Mutating a minibinder against ADP-ribosylation factor

Target, ADP-ribosylation factor: MGNIFANSSKGLFGKKEMRILMVGLDAAGKTTILYKLKLGEIVTTIPTIGFNVETVEYKNISFTVWDVGGQDKIRPLWRHYFQNTQGLIFVVDSNDRERINEAREELMRMLAEDELRDAVLLISANKQDLPNAMNAAEITDKLGLHSLRNRNWYIQATCATSGDGLYEGLDWLSNQLRNQK

Starting minibinder: QLSPDEKIDILHREYDRIDARLSAQIRALEEKVEAGDPNAEEHKARIKELEKQKDKALPYYSKRIFALANQ

Folding the sequences together gives this model.
């Protein structure tokens, strides 16, 4: 049997093991995105000081979510979630010009991790409903996405509160993960 | 007497050891399930228990490391 499922034991055996990280600065709208998409059952909430992480499972996909930034001494704990990660969703507050450079720095630090080398990147340019929000082209420029080499990435304009763009972004990500070889 | 940074390094190493042990146990059970072991359902249940143990370790170490880092 030479179909893609036979060659990807992780895909057949580990349908609960397709791992997507959703990260971004605090207040970017990550939790609202999860709840608006009505993705699966909330399986784990690990409330702790300095590193709050939530895991939501939907079919064979695990979404793990936390805020980037904050205390540098906590960051080594993040690496335990990088292993076997197929997709990375980076959520940006499109209206937060004051922190867009911080978001760029955190994104680039994440992409430098060896364990995330092959992860497909979706940028969710969230809060596009706000009147002064940066559009997707401006965010692409300010995050430096055109400088990325050998990285499969896409940017999707989203409004988590209305749901606009959320499924389009996930559809792109899902298609890329199904075609990953 | 250990500095806060030295205590933090010890805590990271402890967490890394625990997480590596649990991950190795999970991988061994996953390999048995993939090979068609007749006890596959018992192995899957054990995997879930080990994943819960990994989840319990994180808040313990994160809280202590955070506190030391902000002294």
């Amino acid at each position: 049997m030479g179909n893609i499922f036979a060659n990807s034991s992780k895909g057949l055996f580990g349908k609960k093991e397709m791992r997507i990280l959703m990260v971004g600065l605090d207040a970017a709208g990550k939790t609202t995105i999860l709840y608006k998409l009505k993705l699966g059952e909330i399986v784990t909430t690990i409330p702790t000081i300095g590193f709050n992480v939530e895991t939501v499972e939907y079919k064979n996909i695990s979404f793990t979510v936390w805020d980037v930034g904050g205390q540098d001494k906590i960051r080594p704990l993040w690496r335990h979630y990088f292993q076997n990660t197929q997709g990375l969703i980076f959520v940006v507050d499109s209206n937060d010009r004051e922190r867009i450079n911080e978001a760029r720095e955190e994104l680039m630090r994440m992409l430098a991790e060896d364990e995330l080398r092959d992860a497909v990147l979706l940028i969710s340019a969230n809060k596009q409903d706000l009147p002064n929000a940066m559009n997707a082209a401006e965010i692409t420029d300010k995050l430096g996405l055109h400088s990325l080499r050998n990285r499969n990435w896409y940017i999707q304009a989203t409004c988590a509160t209305s749901g606009d763009g959320l499924y389009e972004g996930l559809d792109w990500l899902s298609n890329q993960l199904r075609n990953q070889k | 007497q250990l500095s806060p940074d030295e205590k933090i390094d010890i805590l990271h190493r402890e967490y890394d050891r625990i997480d590596a042990r649990l991950s190795a146990q999970i991988r061994a059970l996953e390999e048995k399930v993939e090979a068609g072991d007749p006890n596959a359902e018992e192995h899957k249940a054990r995997i879930k228990e080990l994943e819960k143990q990994k989840d319990k370790a994180l808040p313990y170490y994160s809280k202590r490391i955070f506190a030391l880092a902000n002294q």

All structures and binding outcomes here are computed predictions, and none has been tested by experiment.

Mutant 1. L58F + N70Y alters the binder's second helix, where Leu58 rests against target Ile46, Phe51, Leu77 and Tyr81, and Asn70 grazes target Gln71. Predicted binding is stronger, and this becomes the working design. In a shifted pose, Phe58 meets target Leu77, His80 and Tyr81, while Tyr70 covers target Gly50, Gln71 and Ile74 and hydrogen-bonds to the Gln71 backbone. The tyrosine ring plausibly fills space that asparagine left open, though either mutation could supply the gain.

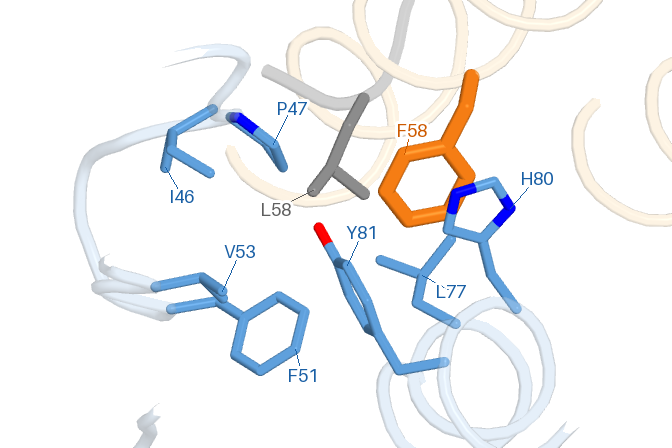
L58F near target Phe51, Leu77, His80 and Tyr81, with the old side chain gray, the new one orange and target residues blue. The close-ups each come from a single predicted structure, whose polar contacts are dashed; the discussion ignores those that don't recur across predictions.

Mutant 2. I8Q + A69S replaces Ile8, which leans on target Lys73, and Ala69, which contacts target Gln71 and hydrogen-bonds to it through its own backbone. The mutant ranks far lower and is set aside. No reliable binding geometry emerges, but making these nonpolar contacts polar may raise the cost of shedding water.

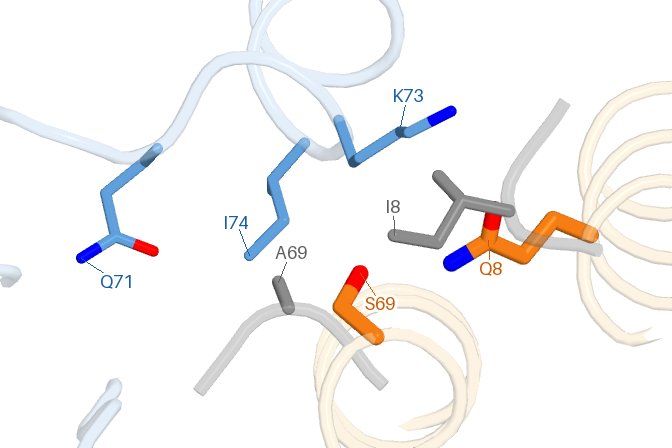
I8Q + A69S with target Gln71, Lys73 and Ile74.

Mutant 3. In D9W + Y15T, the outgoing Asp9 forms a salt bridge with target Lys73, and Tyr15 hydrogen-bonds to target His80. The pair is predicted to weaken binding and is not kept. Its placement on the target is uncertain. Tryptophan cannot replace the negative charge, and threonine may be too short to make the same hydrogen bond.

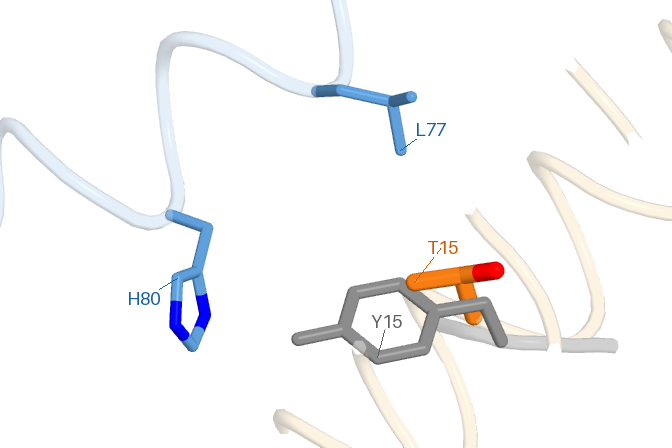
Y15T beside target Leu77 and His80.

Mutant 4. H12Y + F58M changes both helices. Binder His12 hydrogen-bonds to the target Lys73 backbone and lies against target Pro76 and Leu77, while Phe58 touches target Leu77, His80 and Tyr81. Predicted binding is much weaker, so the working design stands. There is no dependable model of the new contacts, though flexible methionine may hold this patch less firmly than the ring does.

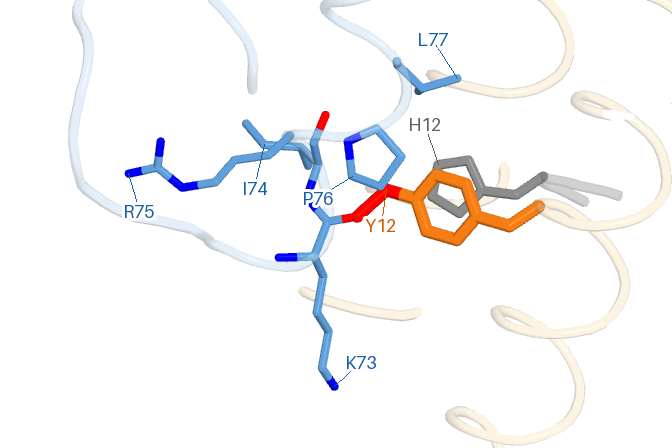
H12Y alongside target Lys73, Pro76 and Leu77.

Mutant 5. F58L + P59A + Y70N restores two starting residues and replaces Pro59, which has no consistent target contact. Phe58 sits against target Leu77, His80 and Tyr81, and Tyr70 against target Gly50, Gln71 and Ile74, with a hydrogen bond to the Gln71 backbone. The combination is expected to reduce affinity and is dropped. Its pose is unresolved, but undoing the first mutant could explain the decline without any effect from alanine.

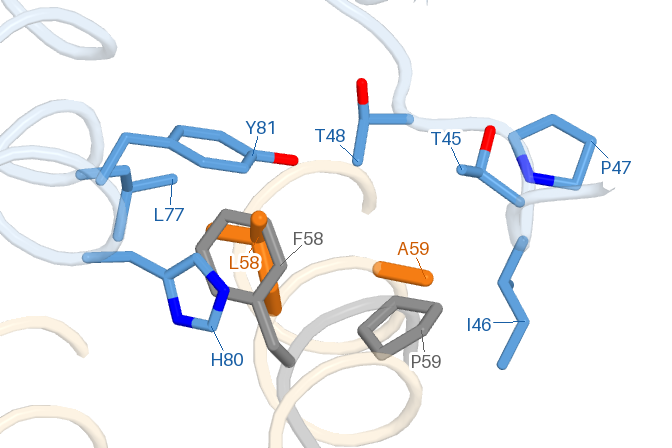
F58L + P59A near target Ile46, Leu77, His80 and Tyr81.

Mutant 6. I8T + F66A exchanges Ile8, next to target Lys73, and Phe66, which nestles among target Ile49, Gly50, Phe51, Ile74 and Leu77. This ranks far lower, and neither mutation is retained. The binder cannot be placed with confidence. Alanine probably leaves the hydrophobic patch under the former ring unfilled, although threonine may contribute.

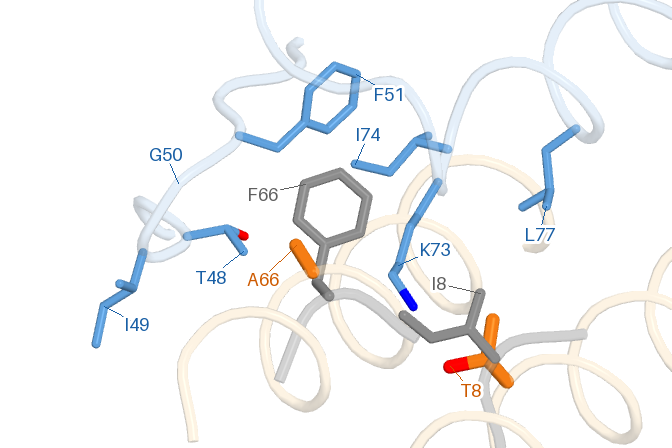
I8T + F66A with target Ile49, Phe51, Lys73, Ile74 and Leu77.

Mutant 7. D5Y + F66E changes Asp5, which touches target Lys73, and again Phe66, on the patch around target Phe51, Ile74 and Leu77. A large reduction in affinity is expected, leaving the working design unchanged. The new contacts are unknown, but burying glutamate among nonpolar side chains is a likely cost.

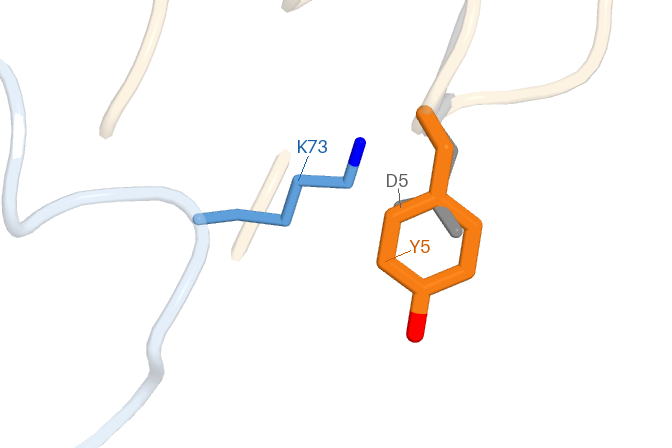
D5Y beside target Lys73, with the mutant laid onto the earlier design's pose.

Mutant 8. S62M + K63F replaces Ser62, in contact with target Leu77, and Lys63, which only brushes target Pro47. The pair is predicted to weaken binding greatly and is discarded. No trustworthy pose results. Methionine may be too long for the space serine occupies, but its effect cannot be separated from that of phenylalanine.

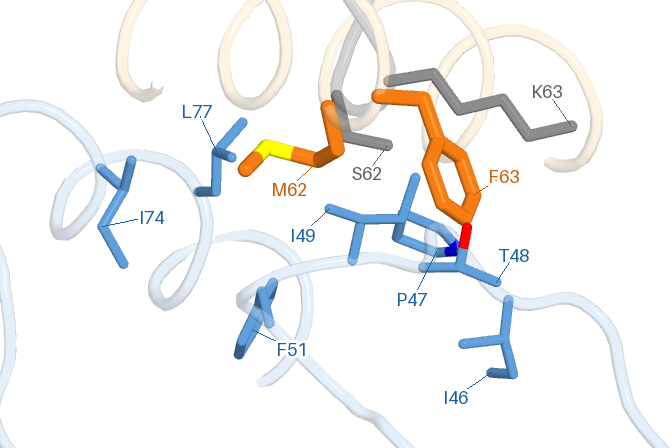
S62M + K63F laid onto the earlier design's pose, near target Ile46, Pro47 and Leu77.

Mutant 9. I8Y + D9E concerns two partners of target Lys73: binder Ile8 lies against it, and binder Asp9 pairs with its charge. The mutant ranks lower and is not carried forward. Its binding geometry is unclear. Since glutamate preserves the charge, the extra length or the neighboring tyrosine's bulk may be responsible.

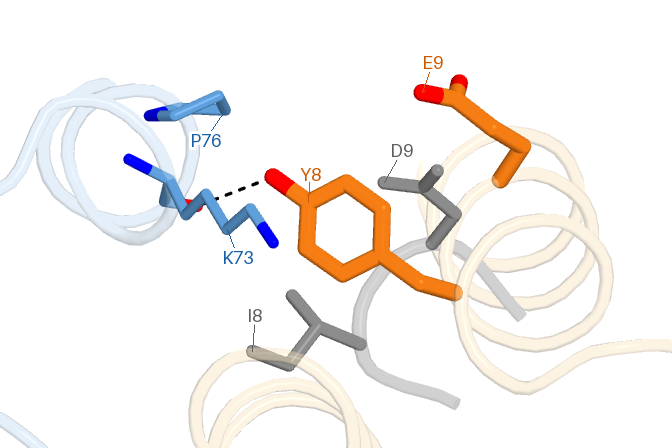
I8Y + D9E with target Lys73 and Pro76.

Mutant 10. H12Y + F58I replaces His12, which touches target Pro76 and Leu77 and hydrogen-bonds to the Lys73 backbone, and Phe58, which meets target Leu77, His80 and Tyr81. Predicted binding is much stronger, and both mutations enter the working design. The pose shifts. Tyr12 keeps the histidine's contacts and adds a hydrogen bond to the target Ile74 backbone, while Ile58 also reaches target Phe51. Binder Asp5 takes over the salt bridge to target Lys73 from binder Asp9. Mutant 4 differs only in having methionine at 58, so isoleucine is much preferred there, perhaps for its compact, less flexible shape. The tyrosine's own share is not isolated.

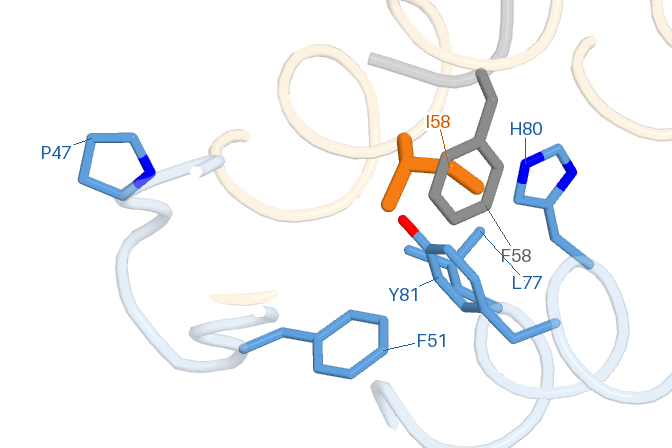
F58I among target Phe51, Leu77, His80 and Tyr81.

Mutant 11. In P59E + F66L + Y70N, the outgoing Pro59 contacts target Ile46 and Thr48, and Phe66 covers target Ile49, Gly50 and Ile74. Binder Tyr70 lies along target Gln71 and Lys73, hydrogen-bonding to the Asp72 and Lys73 backbone. These mutations are expected to reduce affinity sharply, and none is kept. Without a reliable pose, plausible causes are the missing tyrosine ring and a new charge beside target Ile46.

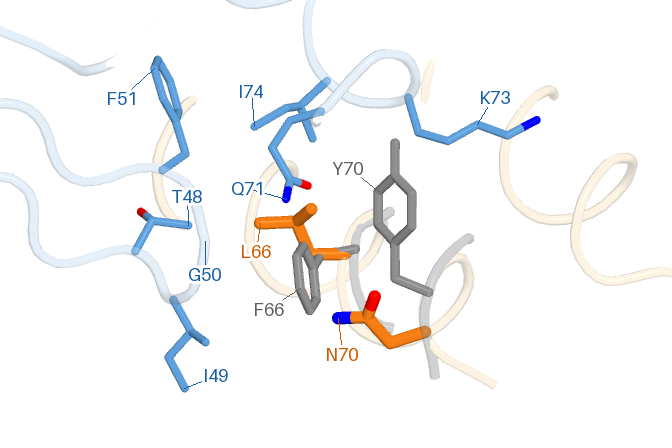
F66L + Y70N near target Ile49, Gly50, Gln71, Lys73 and Ile74.

Mutant 12. K44E + I58M + Y70K changes Lys44, which has no regular target partner, Ile58, on target Phe51, Leu77, His80 and Tyr81, and Tyr70, along target Gln71 to Lys73. It ranks far lower than the working design, which stays. The complex is too uncertain to show new contacts, but methionine at 58 and removal of binder Tyr70 both accompany earlier declines and may contribute here.

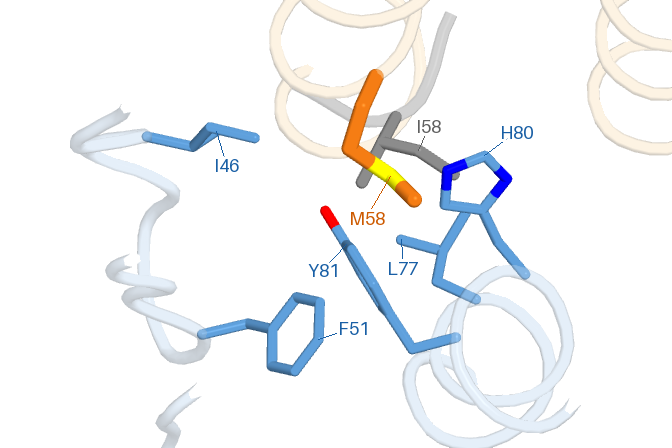
I58M with target Phe51, Leu77, His80 and Tyr81.

Mutant 13. Y15L + S62T + F66I replaces Tyr15, against target Leu77, Ser62, hydrogen-bonded to the target Ile49 backbone, and Phe66, on target Ile49, Gly50 and Ile74. The set is predicted to strengthen binding and joins the working design. As the binder resettles, Leu15 meets target His80, and Thr62 touches target Ile46 and Leu77 and hydrogen-bonds to target Tyr81. Ile66 rests on target Thr48, Phe51 and Leu77. Binder Asp16 and Asp19 gain hydrogen bonds to target His80, while binder Ile58 leaves target Phe51 and Leu77. Compact branched side chains may suit this hydrophobic surface, though no single mutation can be credited.

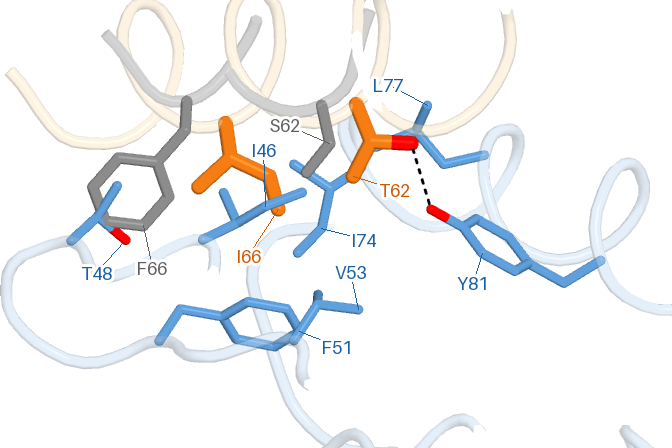
S62T + F66I near target Ile46, Phe51, Leu77 and Tyr81, with the old binder laid onto the new pose.

Mutant 14. L15A + I66K swaps Leu15, beside target His80, and Ile66, on target Thr48, Phe51 and Leu77. Predicted binding is far weaker, and the pair is rejected. No convincing pose is found. Like glutamate earlier, lysine at 66 probably brings a charge into a nonpolar site, and alanine may fall short of target His80.

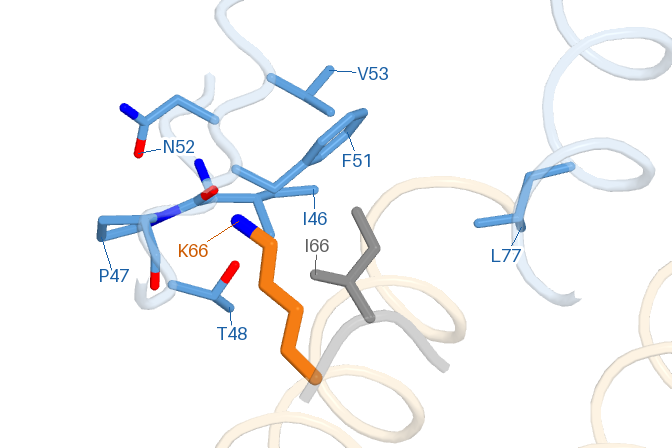
I66K laid onto the earlier design's pose, near target Thr48, Phe51 and Leu77.

Mutant 15. P59T + A69N + Y70T changes Pro59, which skims target Thr44, Ile46 and Tyr81, and Ala69, which touches target Lys73 and hydrogen-bonds through its backbone to target Gln71. Binder Tyr70 covers target Phe51, Gln71 and Ile74 and bonds to the Gln71 backbone. The mutant ranks far lower and is left behind. Thr59 remains peripheral, Asn69 hydrogen-bonds to target Gln71 and meets target Ile74, and Thr70 holds no lasting contact. Losing the tyrosine's reach seems the likeliest cause.

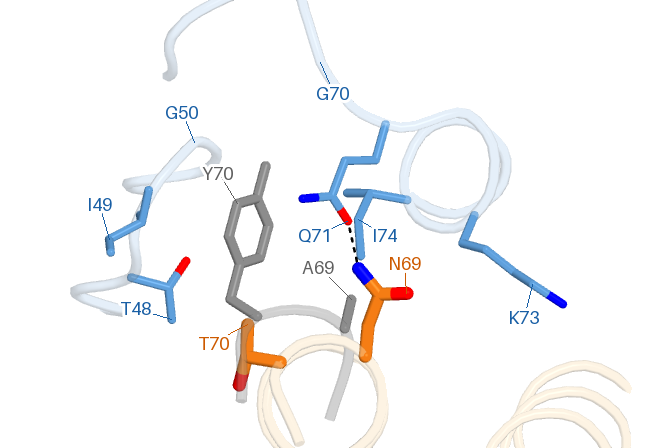
A69N + Y70T with target Gln71, Lys73 and Ile74.

Mutant 16. K63Y + I66L replaces Lys63, against target Ile46, and Ile66, against target Thr48, Phe51 and Leu77. Predicted binding is essentially unchanged, so the working design stays as it is. Tyr63 still meets target Ile46, and Leu66 keeps target Phe51 and Leu77 while trading Thr48 for Ile74. Similar nonpolar coverage probably explains the tie.

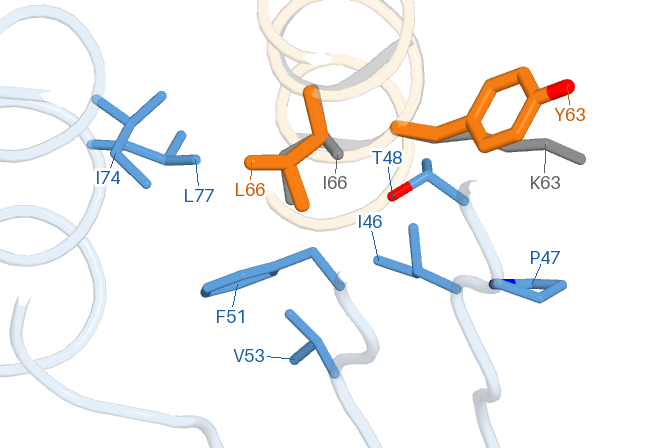
K63Y + I66L near target Ile46, Phe51, Ile74 and Leu77.

The best design is mutant 13, which carries H12Y + Y15L + L58I + S62T + F66I + N70Y and has much stronger predicted binding than the start.

Final sequence: QLSPDEKIDILYRELDRIDARLSAQIRALEEKVEAGDPNAEEHKARIKELEKQKDKAIPYYTKRIIALAYQ

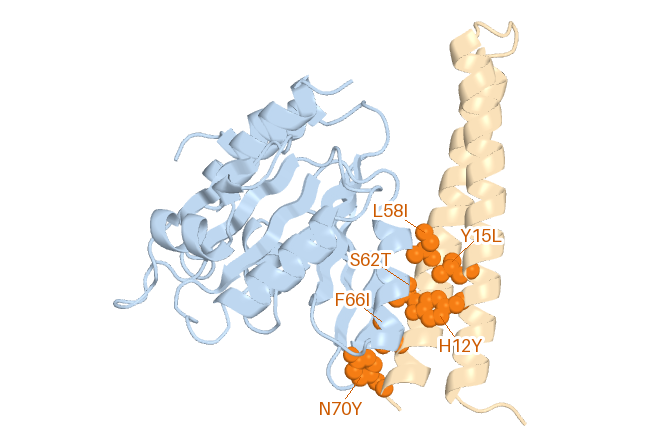
The final complex, with the target pale blue, the binder pale orange and side chains that differ from the start as orange spheres.

The predictions favor a binder that covers the target's hydrophobic surface at Ile46, Phe51, Ile74, Leu77 and Tyr81, although most of the evidence comes from combined mutations. On the binder's second helix, that means isoleucine at 58, a small hydroxyl-bearing residue at 62 and a sizeable nonpolar residue such as isoleucine or leucine at 66. Tyrosine at 70 supplies both a ring and a hydrogen bond to the target backbone. On the first helix, the favored arrangement has Asp5 paired with target Lys73, Tyr12 bonded to that lysine's backbone, and Leu15, Asp16 and Asp19 around target His80. The predictions argue against combinations that put a charge or alanine at binder position 66, methionine at 58 or 62, or a polar replacement at 69, and against those that remove the tyrosine at 70.